# Exploring a nanobody against a Nocardia recombinase domain

The target is a resolvase/invertase-type recombinase catalytic domain-containing protein from Nocardia.

Target sequence: MTTVRAYGIVRSDLSGDDTELDAARVRDLSGRHGFDLCAVRIEHGDADFGLLLATLAPSHITALIVPTVAHLSGWLDAVRQDACVWTLRPAGCWPRLDAPSAVAEFIPAGSA

Starting nanobody, numbered sequentially along the chain: QVQLQESGGGLVQAGGSLRLSCAASGRTGTIIGTGWYRQAPGKEREFVATILSNGGTNYADSVKGRFTISRDNAKNTVYLQMNSLKPEDTAVYYCAALFAERNPATGRYRLLRYWGQGTQVTVSS

The two are predicted to dock like this:
């Protein structure tokens, strides 16, 4: 695990006209942290999120980047079983659930 | 909760074939993927193959072209057809089911993995 492999998800049904801008911001966040961004998916809903998330661990994805938690439609904790979740709004990170218990909460950008 | 029942393991000569079965019972409608893993003595458990609820399949490089995963939805059973077996395929093979559980109070999901007890496959040279 020398380089963090990352995946991005942007829901076009939530970002609307800002979809391309949000995707660019996901790529920028990945670049600022030095992640290996494997893909940015533009999704029109959450119909296949269980299937999408089932592939993250086999692909060694340990970071997921989204504009807001709402883009994950209640799957936040499921993702956090295997990956941290970075958000653009608010800027910050939800650590993996197996992190020490005090860090189960959101870590705003700039608090570290 | 889901229960997994594996069968089909055994002793076979190199070049032979076996078919493993993994029958699922209980809360099977939320299974999002079923897969096979294996563990040889003294080694870590390794991924072999998976089939997703949409039918998509993935295989470890070491078994591509020789192993085929399939599903019979009427029986809630996943199969692993193993052809051209080699001594290095000798291992305990485990079925694993992945499913999502929704908390009805919060609407949040978690991923759960259930493992079978394993079935021994031994390939003699």
């Amino acid at each position: 695990m020398t380089t963090v492999r990352a995946y991005g998800i942007v829901r076009s049904d939530l970002s609307g006209d800002d979809t391309e801008l949000d995707a660019a911001r996901v790529r920028d966040l990945s670049g600022r942290h030095g992640f290996d961004l494997c893909a940015v998916r533009i999704e029109h809903g959450d119909a296949d999120f269980g299937l999408l998330l089932a592939t993250l661990a086999p692909s060694h994805i340990t970071a997921l980047i989204v504009p807001t938690v709402a883009h994950l439609s209640g799957w936040l904790d499921a993702v956090r079983q295997d990956a941290c979740v970075w958000t653009l709004r608010p800027a910050g990170c939800w650590p993996r659930l197996d992190a020490p218990s005090a860090v189960a909460e959101f870590i705003p950008a700039g608090s570290a | 909760q889901v229960q997994l029942q594996e069968s089909g393991g055994g002793l076979v000569q190199a070049g032979g074939s076996l078919r493993l079965s993994c029958a699922a019972s209980g809360r099977t409608g939320t299974i999002i993927g079923t897969g096979w893993y294996r563990q040889a003595p003294g080694k870590e458990r390794e991924f072999v193959a998976t089939i997703l609820s949409n039918g998509g399949t993935n295989y470890a490089d070491s078994v591509k072209g020789r192993f085929t995963i399939s599903r019979d939805n009427a029986k809630n059973t996943v199969y692993l057809q193993m052809n051209s077996l080699k001594p290095e395929d000798t291992a305990v093979y485990y079925c694993a089911a992945l499913f999502a559980e929704r908390n009805p109070a919060t609407g949040r999901y978690r991923l759960l993995r259930y493992w079978g007890q394993g079935t021994q496959v031994t390939v003699s040279s």

The target–binder complexes are modeled, and every binding outcome is a prediction drawn from them, not a measurement.

## 1. p.Ile32Val

The binder's Ile32, in CDR1, rests against Gly50 in a target helix. What happens when p.Ile32Val trims it by one carbon?

Computed binding goes down, and the starting design remains the template for the next substitution. The mutant cannot be placed reliably on the target. Glycine has no side chain, so the binder probably has to supply the reach here, and valine may fall short.

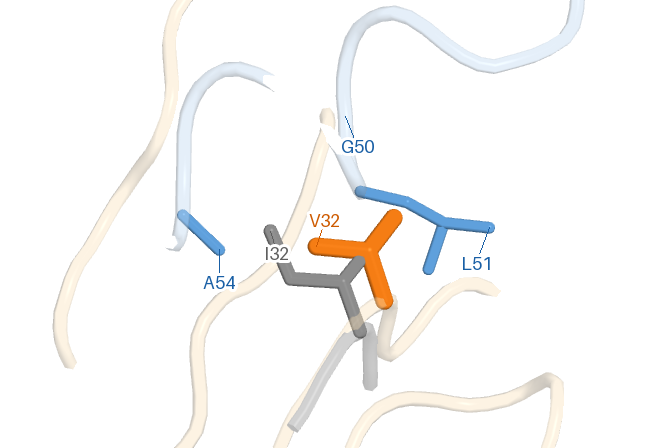
The p.Ile32Val site, with the old side chain gray, the new one orange, and target Gly50, Leu51 and Ala54 blue. The close-ups each come from a single predicted structure, whose polar contacts are dashed; the text follows the consensus of the predictions, so the two can differ.

## 2. p.Ile32Leu

Does shape matter at the same contact with target Gly50, if p.Ile32Leu keeps the size but moves the branch?

The mutant comes out ahead in the prediction and becomes the template. Leu32 still meets Gly50, while binder Tyr109 loses a backbone hydrogen bond to target Ala78. Branching farther from the backbone may let leucine sit more comfortably against the helix.

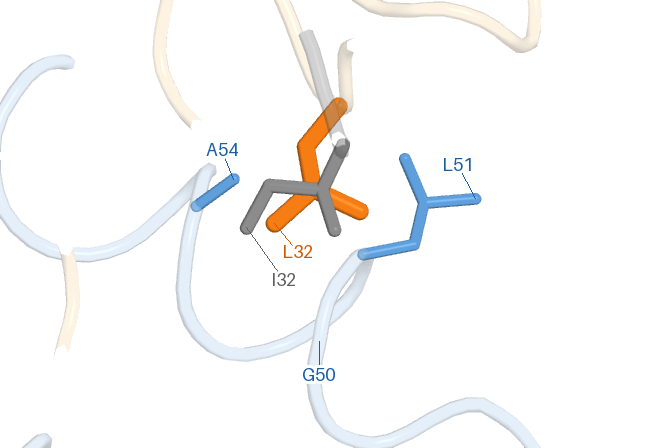
The p.Ile32Leu substitution beside target Gly50, Leu51 and Ala54.

## 3. p.Arg113Met

In the template, Arg113 of CDR3 forms a salt bridge with target Asp82. Can the long, uncharged side chain of p.Arg113Met stand in?

Predicted binding falls sharply, so Arg113 stays. No dependable complex emerges. Methionine cannot pair with a carboxylate, which suggests that arginine's charge matters here.

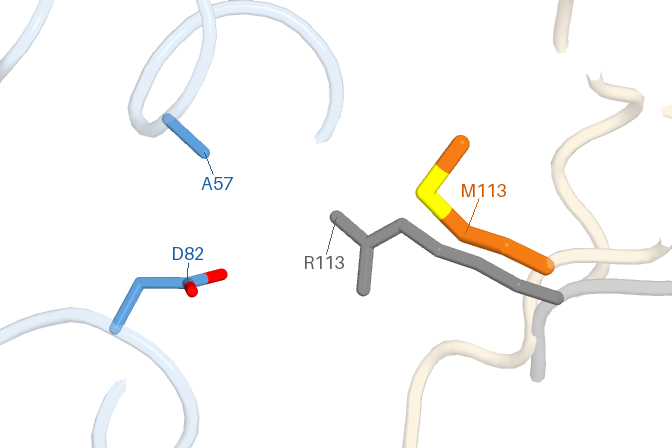
The p.Arg113Met substitution with target Ala57 and Asp82.

## 4. p.Ser53Pro

Ser53 in CDR2 only grazes target Leu51. What follows from p.Ser53Pro?

This mutant is predicted to bind far more weakly and is set aside, with no convincing bound arrangement. So faint a contact hardly explains the loss. Proline restricts the backbone and removes its amide hydrogen, so it may distort the loop.

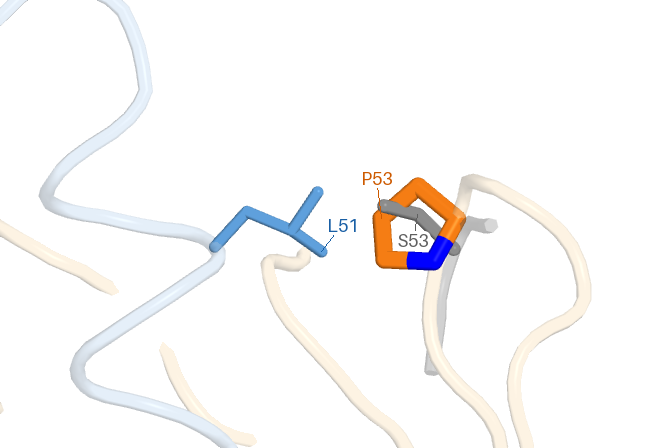
The p.Ser53Pro substitution next to target Leu51.

## 5. p.Leu111Ile

The backbone of Leu111, in CDR3, hydrogen-bonds to target Gln81. How does its isomer fare in p.Leu111Ile?

It comes out behind in the prediction, and Leu111 is kept. Ile111 retains the bond and adds contact with target Leu53, while binder Tyr109 regains its backbone bond to target Ala78. These gains do not explain the decline; perhaps branching beside the backbone suits this spot less well.

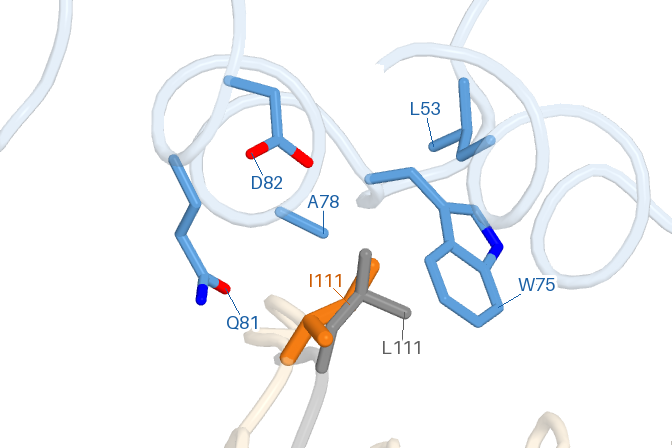
The p.Leu111Ile substitution among target Leu53, Trp75, Ala78, Gln81 and Asp82.

## 6. p.Asn54Glu

Asn54 in CDR2 lies against target Leu51. What does a longer, negatively charged side chain do in p.Asn54Glu?

Computed binding drops, leaving the template unchanged. Glu54 still touches Leu51, and the backbone bond between binder Tyr109 and target Ala78 returns. The contacts offer no clear cause, though the added length may be awkward to accommodate.

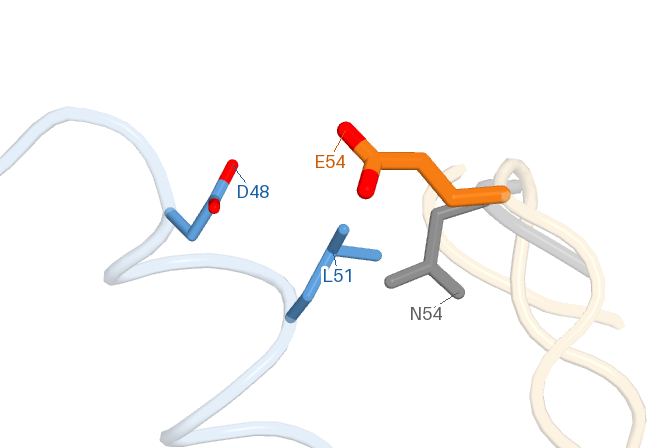
The p.Asn54Glu substitution near target Asp48 and Leu51, with the old binder superimposed on the new pose.

## 7. p.Tyr109Leu

Tyr109 in CDR3 leans on target Gly74 and Trp75, and its backbone hydrogen-bonds to that of Gly74. Is a nonaromatic hydrophobic residue, as in p.Tyr109Leu, enough?

The mutant lands far behind in the prediction and is dropped. Its position on the target is too uncertain to read contacts from. Leucine probably lacks the reach and flat surface that tyrosine presents to this patch.

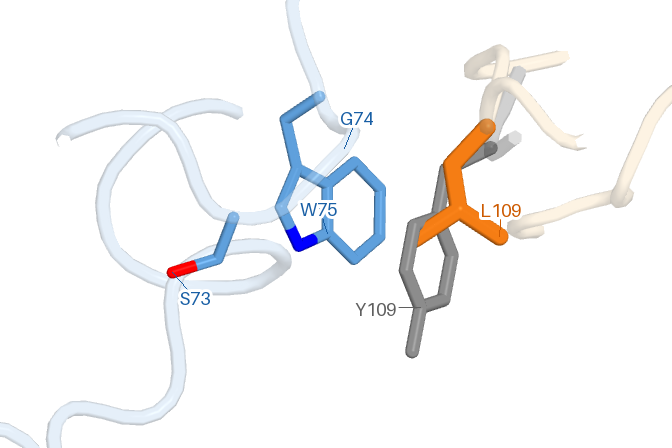
The p.Tyr109Leu substitution with target Ser73, Gly74 and Trp75.

## 8. p.Tyr109Lys

A positive charge can interact with an aromatic ring. Could p.Tyr109Lys replace the binder tyrosine's contacts with target Gly74 and Trp75?

Computed binding goes down steeply, and Tyr109 stays. Again there is no trustworthy complex. A thin, flexible chain seems a poor replacement for a broad ring.

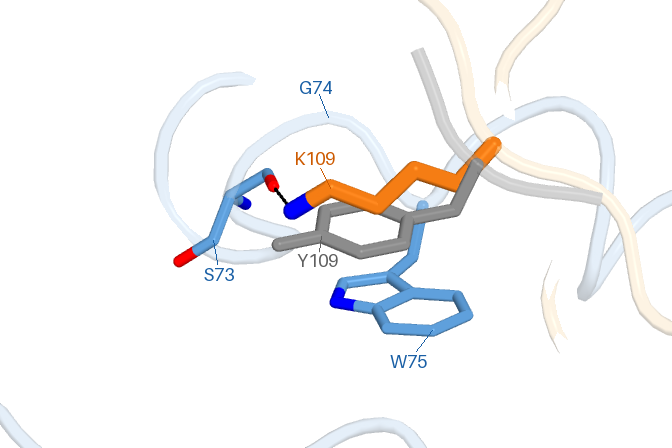
The p.Tyr109Lys substitution with target Ser73, Gly74 and Trp75.

## 9. p.Leu32Arg

Back in CDR1, Leu32 covers target Gly50. What if p.Leu32Arg offers more length and a charge?

Much weaker binding is predicted, so the template keeps leucine. The mutant finds no well-defined placement. Pressing a bulky charged group against the helix would probably cost it water contacts with little in return.

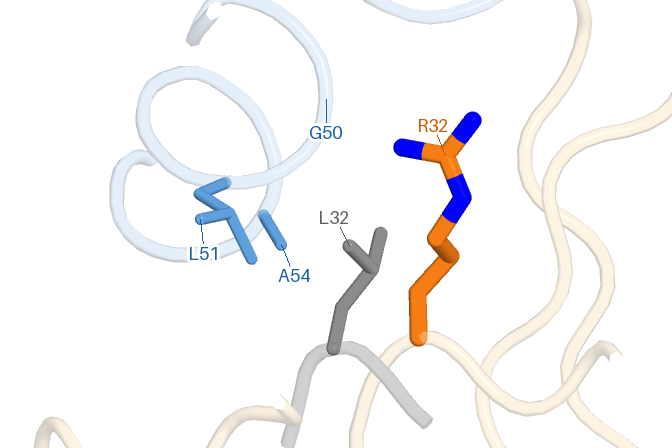
The p.Leu32Arg substitution beside target Gly50, Leu51 and Ala54.

## 10. p.Asn58Ile

The binder's Asn58, in CDR2, just brushes target Ser59. How does making it hydrophobic with p.Asn58Ile play out?

Computed binding goes up, and Ile58 joins Leu32 in the template. The new side chain settles against target Thr55 and Pro58. The threonine methyl group and proline ring offer nonpolar surface, which likely suits isoleucine better than an amide.

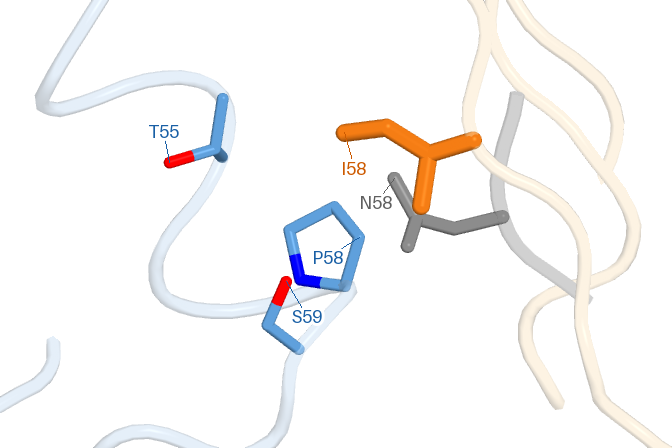
The p.Asn58Ile substitution with target Thr55, Pro58 and Ser59.

## 11. p.Leu52Phe

Leu52 in CDR2 now makes only glancing contact with target Leu51, Ala54 and Thr55. What comes of enlarging it with p.Leu52Phe?

Predicted binding is essentially unchanged, and the template retains Leu52. Phe52 does sit more closely against those residues. The extra contact may be offset by the cost of fitting a ring.

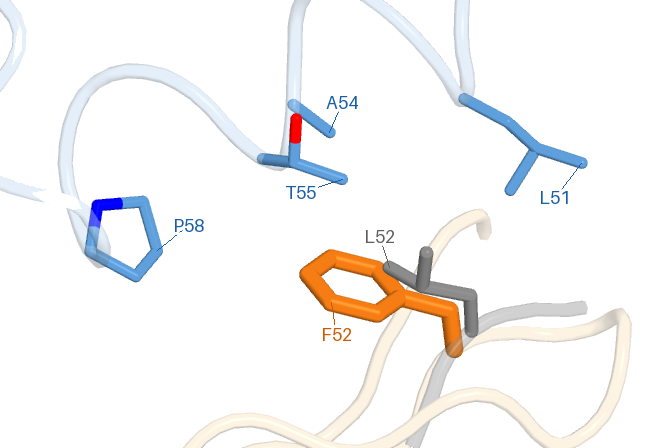
The p.Leu52Phe substitution facing target Leu51, Ala54, Thr55 and Pro58.

## 12. p.Leu52His

Would a polar ring, from p.Leu52His, suit the place where binder Leu52 skims target Leu51, Ala54 and Thr55?

This mutant comes out behind in the prediction and is not kept. His52 contacts Ala54 and Thr55 but no longer Leu51. Since leucine and phenylalanine fare alike, polarity is a likelier problem than the ring itself.

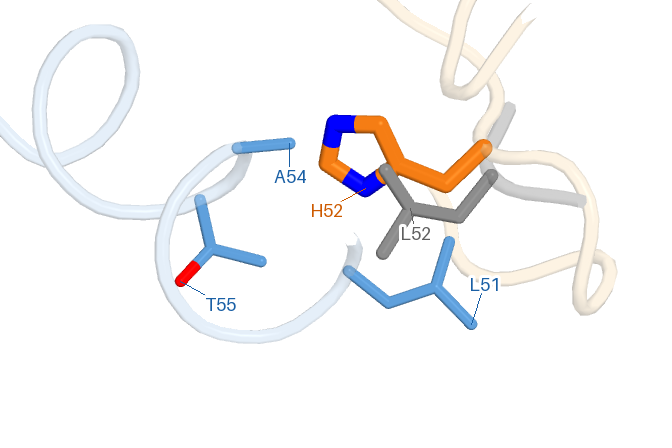
The p.Leu52His substitution facing target Leu51, Ala54 and Thr55.

## 13. p.Leu111His

And what does histidine do in CDR3, where p.Leu111His replaces the leucine whose backbone bonds to target Gln81?

The mutant is predicted to bind more weakly, so Leu111 remains. Like isoleucine, histidine preserves the bond and reaches target Leu53. Neither result follows from the contacts, but together they suggest a preference for leucine's particular nonpolar shape.

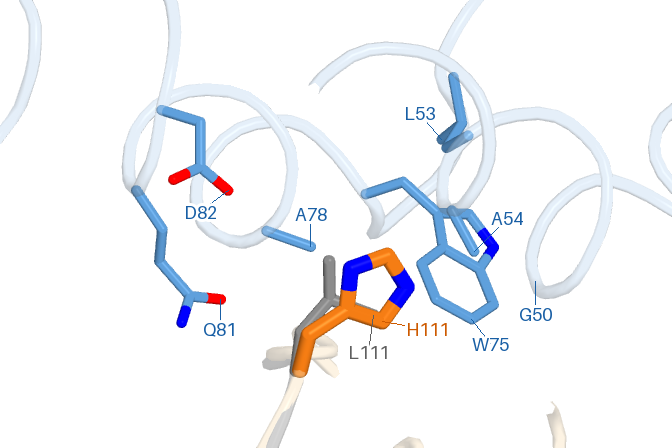
The p.Leu111His substitution among target residues including Leu53, Trp75, Ala78 and Gln81.

## 14. p.Tyr109Leu

In the template carrying Ile58, binder Tyr109 touches target Gly74 and Trp75 and shares backbone hydrogen bonds with Gly74 and Ala78. Does p.Tyr109Leu behave differently in this setting?

Once more computed binding plunges, and the substitution is discarded. No reliable complex appears, so the added CDR2 contact apparently cannot compensate for losing the tyrosine.

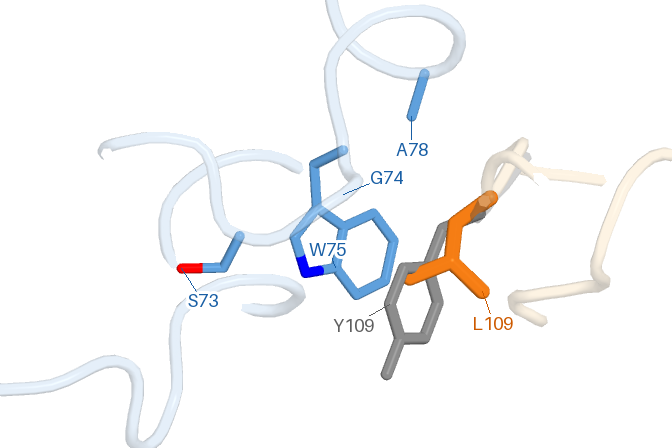
The p.Tyr109Leu substitution with target Ser73, Gly74, Trp75 and Ala78.

## 15. p.Gly33Ala

Gly33 in CDR1 has no consistent contact with the target. What is the effect of adding a methyl group through p.Gly33Ala?

The prediction stays about level, and the template keeps glycine. Ala33 lightly touches target Ala54. There seems to be room for the methyl, but too little contact for it to count.

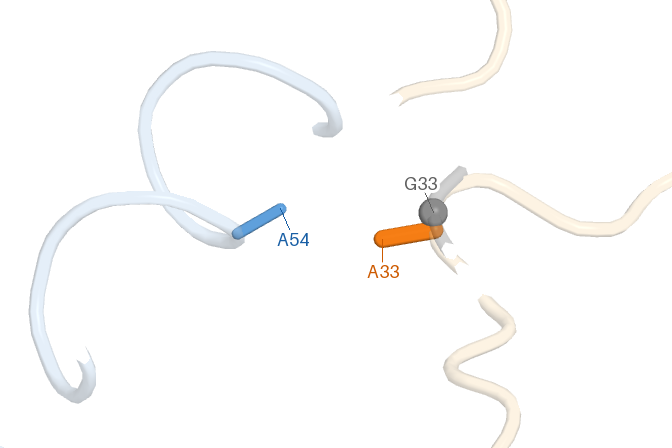
The p.Gly33Ala substitution near target Ala54.

## 16. p.Tyr109Arg

Binder Tyr109 lies against target Gly74 and Trp75, with backbone bonds to Gly74 and Ala78. How does p.Tyr109Arg compare?

Computed binding goes down, though less than with leucine or lysine, and Tyr109 stays. Arg109 keeps the backbone bonds and the Trp75 contact but loses the close fit against Gly74. Its flat guanidinium group may partly imitate the aromatic ring.

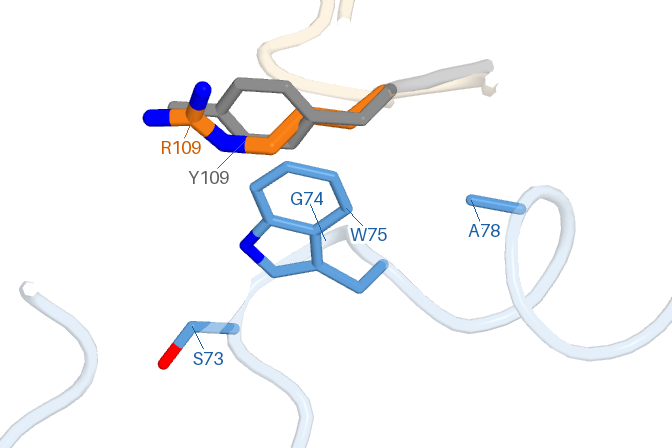
The p.Tyr109Arg substitution with target Ser73, Gly74, Trp75 and Ala78.

## 17. p.Leu98Tyr

Leu98 in CDR3 sits against the target's small Ala54. What happens when p.Leu98Tyr puts a large ring there?

The mutant trails far behind in the prediction, so Leu98 is retained. Tyr98 gives up Ala54 and only grazes target Pro58, while binder Leu32 picks up target Leu51. The ring is probably too large for the space that leucine fills.

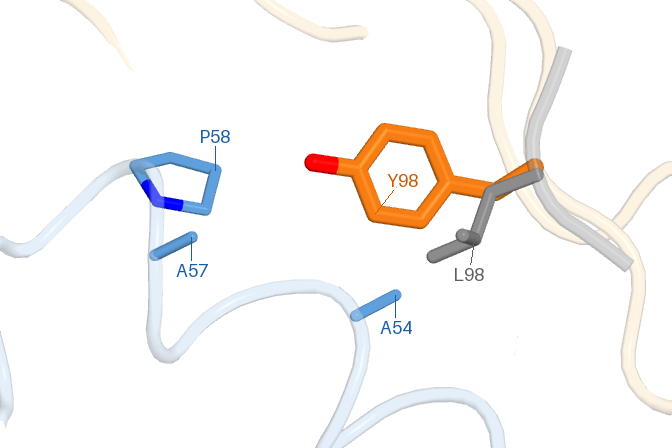
The p.Leu98Tyr substitution with target Ala54, Ala57 and Pro58.

## 18. p.Asn54Asp

Binder Asn54 still rests on target Leu51. What if p.Asn54Asp introduces a negative charge at nearly the same size?

The mutant is predicted to bind more tightly and becomes the template. Asp54 keeps the Leu51 contact, and binder Leu111 now nestles against target Gln81. Glutamate's decline on an earlier template suggests that charge alone is not enough. A short carboxylate might steady the loop, though the local contacts do not establish this.

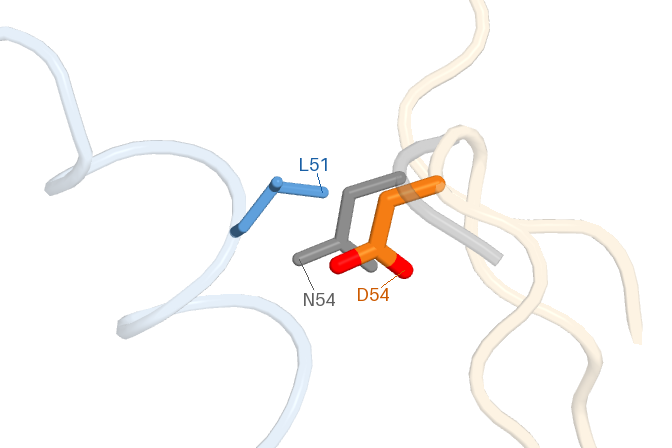
The p.Asn54Asp substitution next to target Leu51.

## 19. p.Ile58Tyr

The binder's Ile58 covers target Thr55 and Pro58. Aromatic rings often stack on proline, so how does p.Ile58Tyr fare?

Computed binding falls a long way, and Ile58 stays. Tyr58 meets the same residues, binder Leu52 gains contact with target Leu51, and binder Tyr109 gains a backbone bond to target Ala78. However, binder Leu111 loses its snug fit against target Ala78 and Gln81. The larger ring may shift the nanobody at that site's expense.

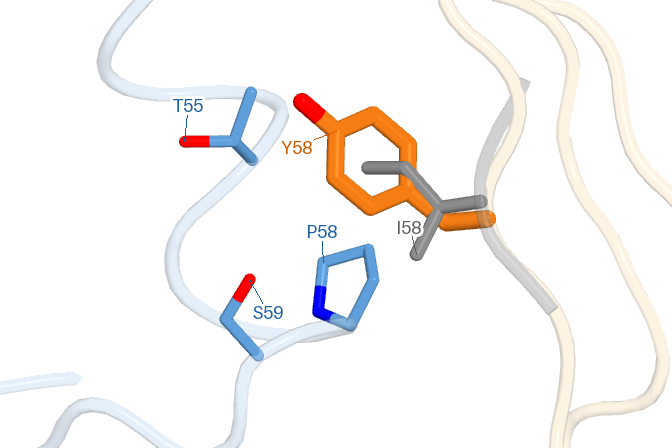
The p.Ile58Tyr substitution with target Thr55, Pro58 and Ser59.

## The resulting design and what the target favors

The best design overall carries p.Ile32Leu, p.Asn54Asp and p.Asn58Ile. It comes out far ahead of the start in the prediction, with moderate confidence in its modeled interface.

Final sequence: QVQLQESGGGLVQAGGSLRLSCAASGRTGTILGTGWYRQAPGKEREFVATILSDGGTIYADSVKGRFTISRDNAKNTVYLQMNSLKPEDTAVYYCAALFAERNPATGRYRLLRYWGQGTQVTVSS

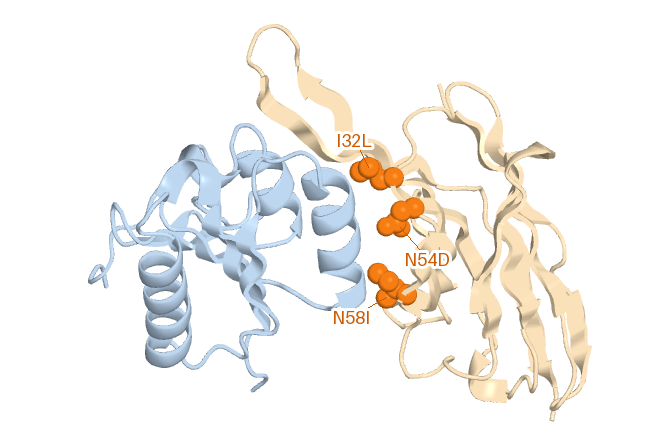
The whole final complex, with the target pale blue, the binder pale orange and the side chains that differ from the start as orange spheres.

The predictions favor medium-sized hydrophobic side chains along the target's helical stretch from Gly50 to Pro58. Binder Leu32 meets target Gly50, binder Leu98 meets target Ala54, and binder Ile58 meets target Thr55 and Pro58, the latter also touched by framework Phe47. Binder position 52 accepts leucine or phenylalanine, while position 54 does best with a short aspartate beside target Leu51.

Across target Gly74 to Asp82, they favor a CDR3 with aromatic Tyr109 against target Gly74 and Trp75, Leu111 against target Ala78 and Gln81, and positively charged Arg113 paired with target Asp82. Binder Ala100 also touches target Trp75, and binder Arg108 forms a salt bridge with target Asp77, but neither is tested by substitution.

On the binder, the predictions argue against tyrosine at 58 or 98, valine or arginine at 32, proline at 53, glutamate at 54 and histidine at 52, and against every replacement tried for Tyr109, Leu111 and Arg113. Added contacts alone are a poor guide: the favored side chains appear to be those whose size and shape fit without disturbing the rest of the interface.